# Fitting a nanobody to the helices of a DUF433 protein

How does a binder grip a surface where oily side chains lie among charged ones? It has to cover the nonpolar patches while leaving each nearby charge either a partner or access to water. That is the problem at this mostly helical site on a bacterial DUF433 domain-containing protein. All structures and binding effects here are computed, and none has been measured.

Target sequence: MGTLDQHIDVTPGIVGGKPRIAGHRITVSDIVIWHDRMGKSADEIATEYDLSLSDIHAALAYYFDHRSEIDQTINDGREFLDALRKTTPSKLASKINQNRAA

Starting nanobody (VHH): DVQLVESGGGLVQPGGSLRLSCAASGHTSNIMIMGWFRQAPGKEREFIGAIVIFLDTTYYAVSEKGRFTISRDNSKNTLYLQMNSLRPEDTAVYYCAAQWSFLDGSFRNNPDYWGQGTLVTVSS

Residues are numbered sequentially along each chain, not by an antibody scheme. Mutations are always in the binder, and each variant is compared with the working design, the best so far.

## The W34 patch and the CDR3 contacts

What happens with H27→R, N30→G and M32→K in CDR1? H27 grazes target E48, N30 rests against and hydrogen-bonds to target W34 and Y49, and M32 lies on target D30, I33 and W34.

Prediction: The variant underperforms in silico, so the starting design stays. No reliable binding geometry emerges. Lost packing at position 30 or a charge beside nonpolar residues at 32 could be responsible, but the effects cannot be separated.

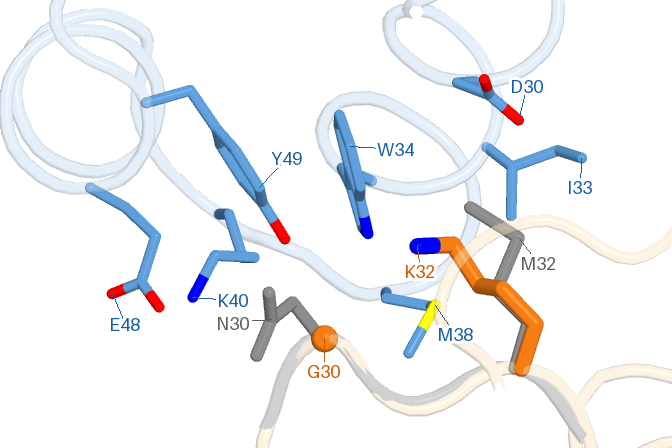
N30→G and M32→K, overlaid on the earlier pose near target D30, I33, W34 and Y49, with old side chains gray, new ones orange and target residues blue. In every panel, a dashed line is a polar contact in that particular model; the text counts only contacts that most of the models share.

How do S101→G and R108→L fare in CDR3? S101 hydrogen-bonds to target D30, while R108 leans on target L84 and hydrogen-bonds to its backbone and to target T87.

Prediction: The pair is computed to be unfavorable and is dropped. The binder cannot be placed with confidence. Both mutations remove hydrogen-bonding groups, though either alone might be tolerated.

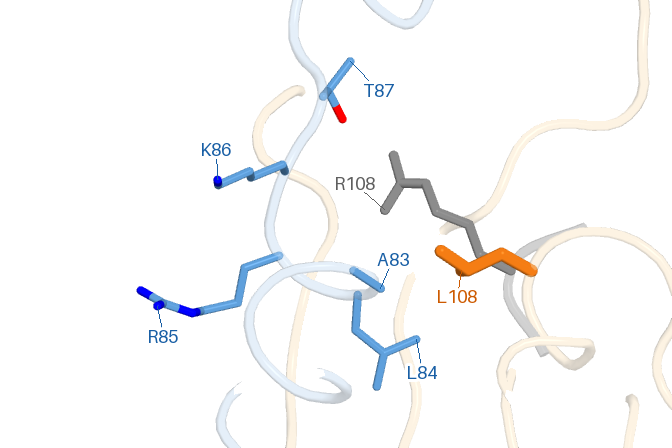
R108→L, overlaid on the earlier pose near target L84 and T87.

What about N30→F, T57→E and L103→F? N30 meets target W34 and Y49, T57 in CDR2 has no consistent partner, and L103 in CDR3 touches target S29.

Prediction: This variant outperforms in silico and becomes the working design. F30 keeps the backbone hydrogen bond to target W34 and nestles among target W34, K40, E44, I45, E48 and Y49. F103 reaches target K18, S29, I33, T73 and I74, while E57 only brushes target R78. The rings probably bury more surface, although no mutation can be credited alone.

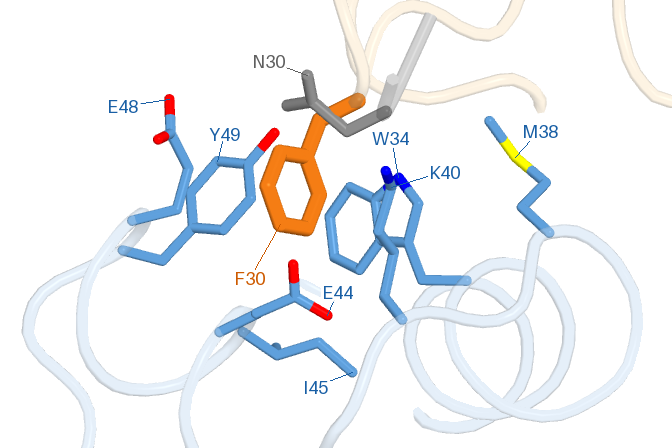
N30→F beside target W34, K40, I45 and Y49.

What does F30→I do, given that F30 sits among target W34, I45, Y49 and their charged neighbors?

Prediction: Predicted binding is much weaker, and F30 stays. The model finds no dependable pose. Isoleucine is also hydrophobic, so the patch seems to need the reach and flat face of a ring, which a short, branched side chain lacks.

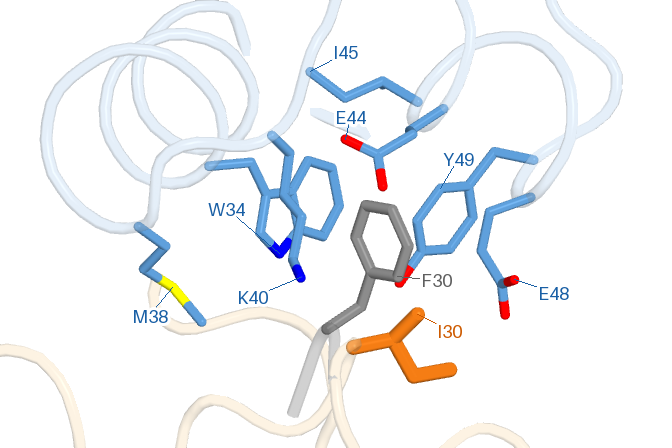
F30→I, overlaid on the earlier pose near target W34, I45 and Y49.

## Around target I33, E48 and L84

What follows from F54→I, F103→Y and R108→G? F54 in CDR2 covers target I33 and M38, F103 lies against target residues including I33 and I74, and R108 holds target L84.

Prediction: The combination is computed to be highly unfavorable and is set aside. Its placement is uncertain. Reduced packing at 54 and 108, or a hydroxyl that is costly to bury at 103, could each contribute.

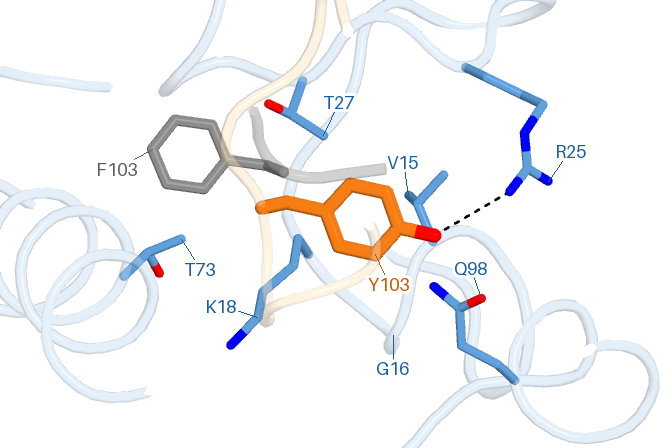
F103→Y with target V15, K18, R25 and T73.

How does F30→I fare alongside L55→D? F30 occupies the target's W34 patch, and L55 in CDR2 rests on target R78.

Prediction: The variant underperforms by a wide margin in silico, and neither mutation is kept. Aspartate could in principle pair with target R78, but no trustworthy pose shows this. F30→I alone gives a large predicted loss, so the effect of D55 remains unknown.

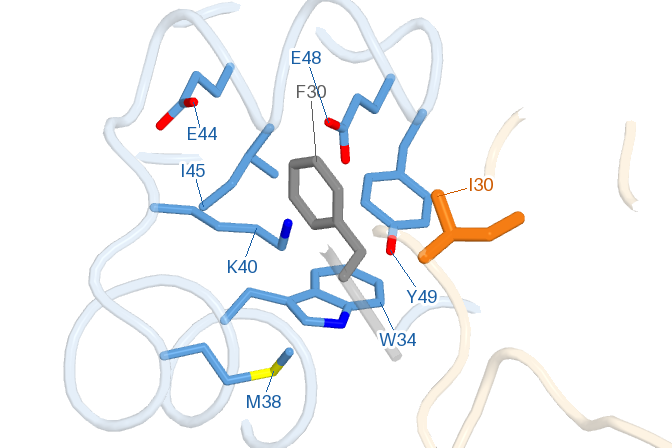
F30→I with target W34, M38 and Y49.

What does H27→R do by itself? In the working design, H27 touches and hydrogen-bonds to target E48.

Prediction: The mutation is predicted to be harmless but brings no clear gain, so H27 remains. R27 forms a salt bridge with target E48 and hydrogen-bonds to its backbone. Meanwhile, binder S29 loses its bond to target K40 and binder W100 leaves target Y49, which may cancel the benefit.

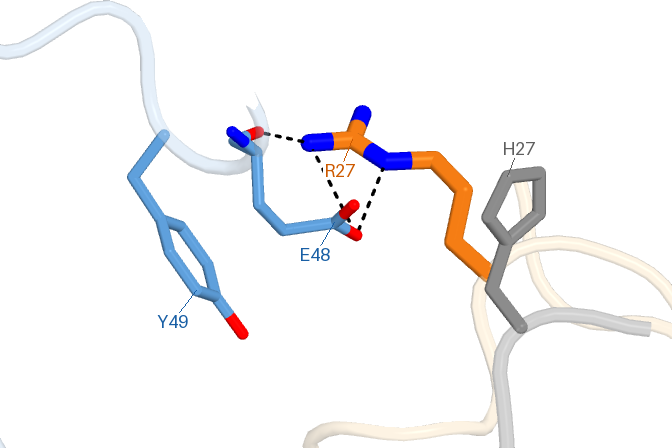
H27→R beside target E48 and Y49.

What comes of F103→M with R108→L? F103 spans target K18, S29, I33, T73 and I74, and R108 contacts target L84, hydrogen-bonding to its backbone.

Prediction: Predicted binding is stronger, and both mutations enter the working design. M103 keeps the ring's partners except target K18. L108 gives up the hydrogen bond and lies against target F80 and L84. Leucine plausibly suits this oily helix face, and flexible methionine may settle more easily, but their shares are unresolved.

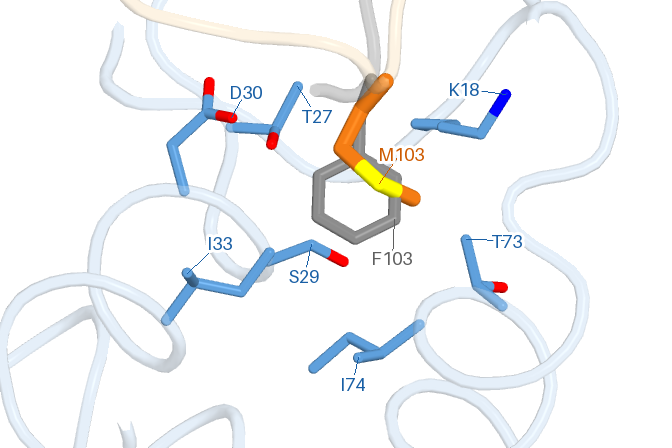
F103→M among target K18, S29, I33, T73 and I74.

## CDR1 and the neighboring loops

What is the effect of F30→G, which removes the ring lying between target W34, I45 and Y49?

Prediction: The mutation is predicted to be very harmful, so F30 is retained. G30 preserves the backbone hydrogen bond to target W34 but none of the packing, and binder H27 loses its bond to target E48. Together with the isoleucine result, this points to the ring as an anchor.

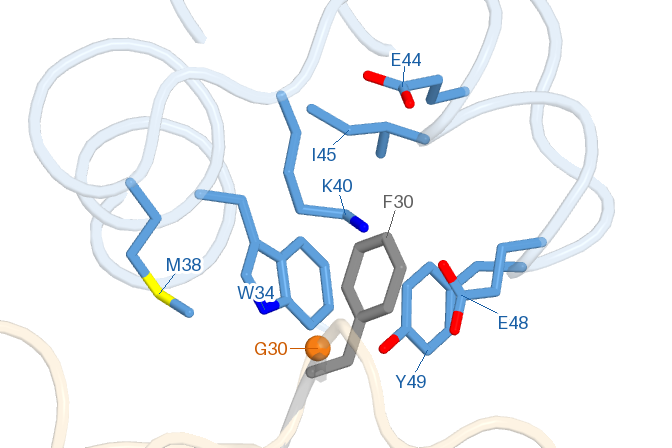
F30→G beside target W34, I45, E48 and Y49.

How does the design respond to S29→G and F54→S? Binder S29 hydrogen-bonds to target K40, and F54 covers target I33, R37 and M38.

Prediction: Predicted binding is far weaker, and the working design stands. G29 only skims target M38 and K40, and S54 retains just target M38. Binder F47 also leaves target L84, and binder D104 loses its salt bridge to target R25. Less packing and a looser CDR1 may both matter.

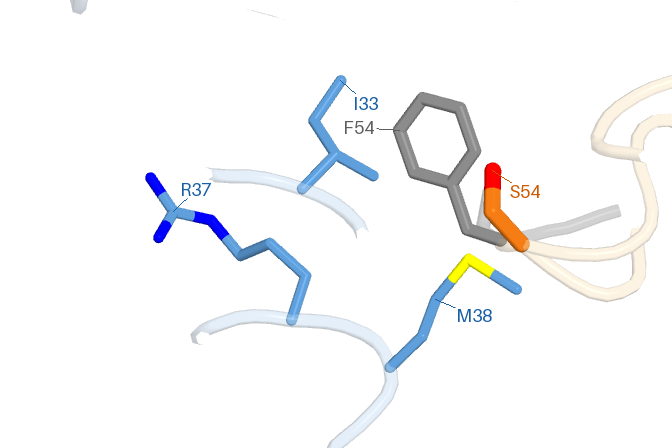
F54→S beside target I33, R37 and M38.

And S29→D with F102→N? Binder S29 bonds to target K40, while F102 in CDR3 sits against target G77.

Prediction: This pair underperforms in silico and is not adopted. D29 makes a salt bridge with target K40, and N102 touches target I33 and forms a backbone hydrogen bond to target D30. However, binder M103 loses target S29 and T73, and the D104 salt bridge to target R25 disappears. The new polar contacts may not repay the cost of shedding water.

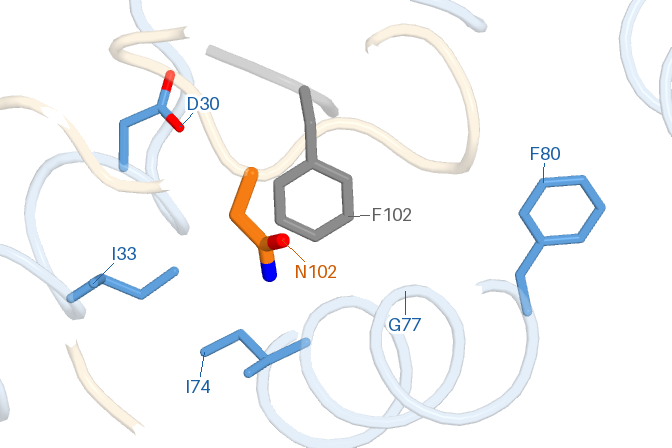
F102→N near target D30, I33 and G77.

Where do H27→Y and L55→Q lead? H27 hydrogen-bonds to target E48, and L55 now makes only glancing contact with target R37.

Prediction: Together they are computed to be unfavorable, and neither is carried forward. Y27 still touches target E48 but without the hydrogen bond, and Q55 lies along target R78. The missing bond is a possible cause, though the glutamine may also play a part.

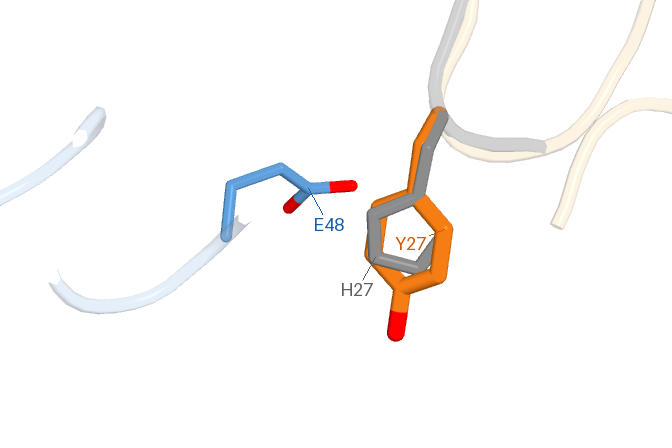
H27→Y beside target E48, with the earlier binder overlaid on the new pose.

## CDR3 between the helices

What does F102→W change, where the phenylalanine rests on target G77?

Prediction: The mutation is predicted to be helpful and joins the working design. W102 contacts target I33, I74, G77, R78 and L81. It hydrogen-bonds to the backbone of target I74 and, through its own backbone, to target D30. Glycine leaves a hollow on a helix, which the larger indole probably fills while offering its NH. This apparently outweighs contacts lost by binder S101 and M103.

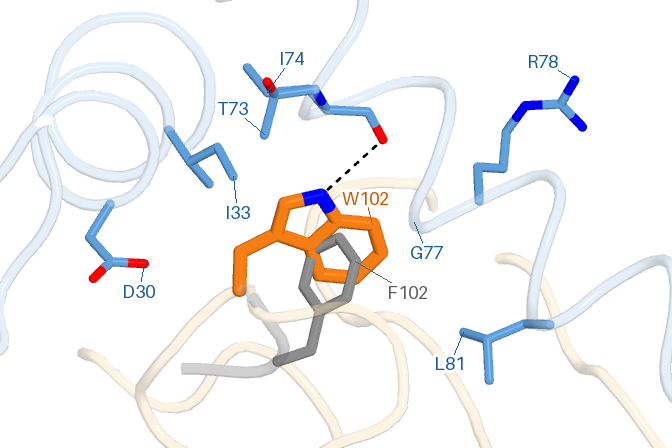
F102→W among target D30, I33, I74, G77 and L81.

What results from W100→M and L108→K? W100 lies on target I26 and W34, and L108 on target F80 and L84.

Prediction: Predicted binding is weaker, so both earlier residues stay. The binder shifts, leaving M100 in faint contact with target W34 and Y49, and K108 hardly reaching target L84. Poorer coverage of both nonpolar patches is the likely cost.

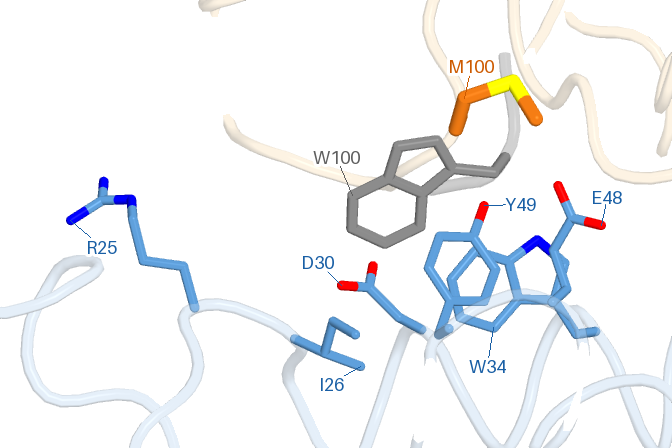
W100→M near target I26, W34 and Y49.

How about W100→R with W102→Y? W100 covers target I26 and W34, while W102 sits over target G77 and bonds to the backbone of target I74.

Prediction: The working design outperforms this variant in silico and is kept. In a shifted pose, R100 forms a salt bridge with target E48 and a hydrogen bond with target Y49. Y102 touches target I33, I74 and G77 but lacks the tryptophan's hydrogen bonds. The new polar pairings seem not to replace what the indoles supply.

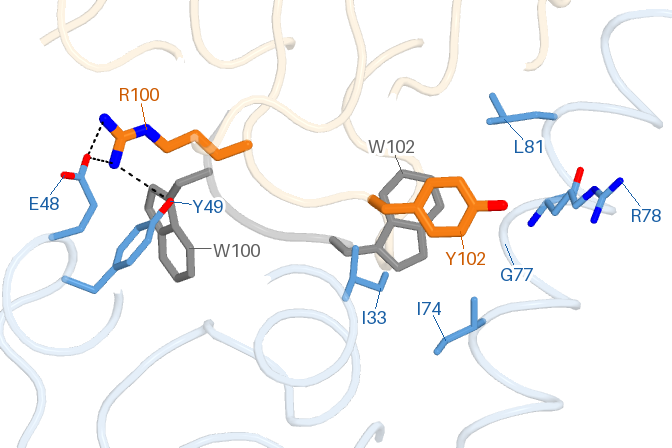
W102→Y and W100→R with target I33, E48, Y49, I74 and G77.

## Target K40 and the F80–L84 helix face

What do S29→T and T58→V do? Binder S29 hydrogen-bonds to target K40 through both backbone and side chain, and T58 in CDR2 has no lasting target contact.

Prediction: The pair is computed to be about neutral, leaving the working design unchanged. T29 still bonds to target K40, presumably because it keeps a hydroxyl, and V58 finds no regular partner either.

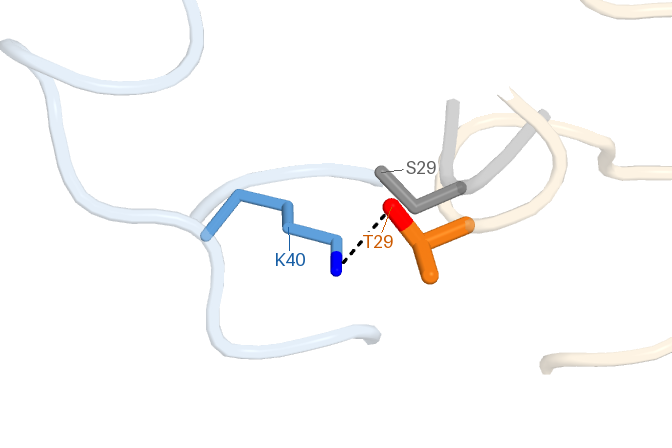
S29→T beside target K40.

What about L108→V, where leucine touches target F80 and L84?

Prediction: Predicted binding is about the same, and L108 stays. V108 keeps target F80 but no longer reaches target L84, suggesting that a smaller nonpolar side chain is enough here.

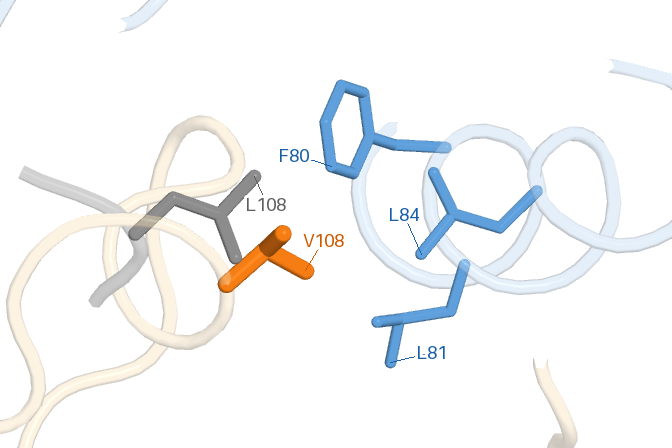
L108→V near target F80, L81 and L84.

How does V52→M fare in CDR2, where valine only just reaches target L81?

Prediction: The mutation is computed to be strongly unfavorable, and V52 is kept. M52 lies against target R78 and L81, and binder S101 and M103 gain contacts too, so the contacts do not explain the result. Crowding near binder W102, which touches the same target residues, is one possibility.

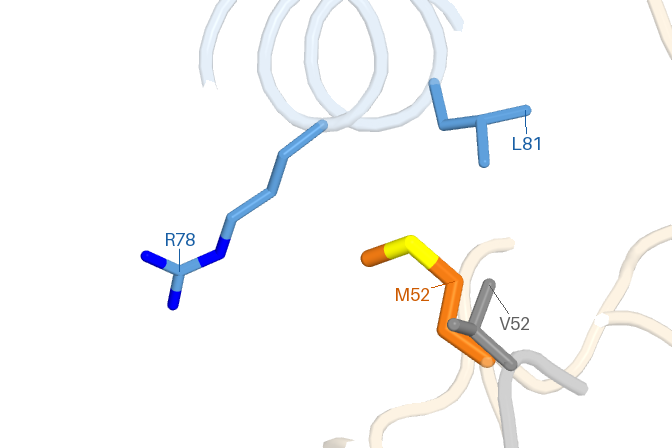
V52→M beside target R78 and L81.

## The interface as a whole

The best design overall carries N30→F, T57→E, F102→W, L103→M and R108→L. It far outperforms the start in silico, and its interface is modelled with confidence.

Final sequence: DVQLVESGGGLVQPGGSLRLSCAASGHTSFIMIMGWFRQAPGKEREFIGAIVIFLDETYYAVSEKGRFTISRDNSKNTLYLQMNSLRPEDTAVYYCAAQWSWMDGSFLNNPDYWGQGTLVTVSS

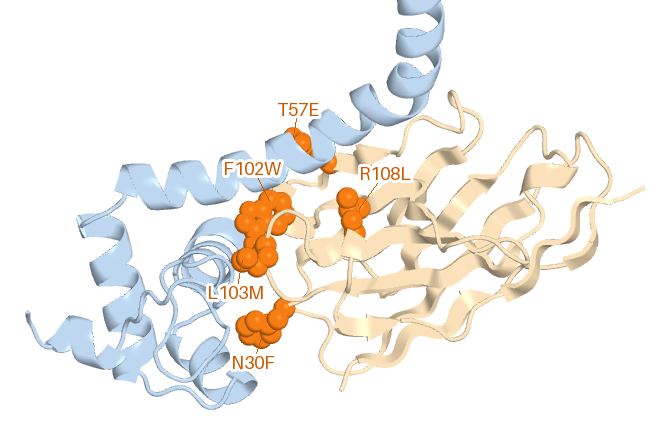
The whole final complex, with the target pale blue, the binder pale orange and side chains that differ from the start as orange spheres.

What does this target want from a binder?

The predictions favor aromatic anchors, most clearly phenylalanine at binder position 30, against target W34, I45 and Y49, and tryptophan at 102, over target G77 and bonded to the backbone of target I74. Single mutations support both. Combined mutations suggest, less directly, keeping M32, F54 and W100 on the surface around target I33 and W34, along with methionine at 103.

At the edges, the predictions favor leucine or valine at 108 against target F80, a small hydroxyl side chain at 29 for target K40, and histidine or arginine at 27 for target E48. They argue against isoleucine or glycine at 30, methionine at 52, and trading aromatic packing for polar contacts, even when the trade brings a new salt bridge.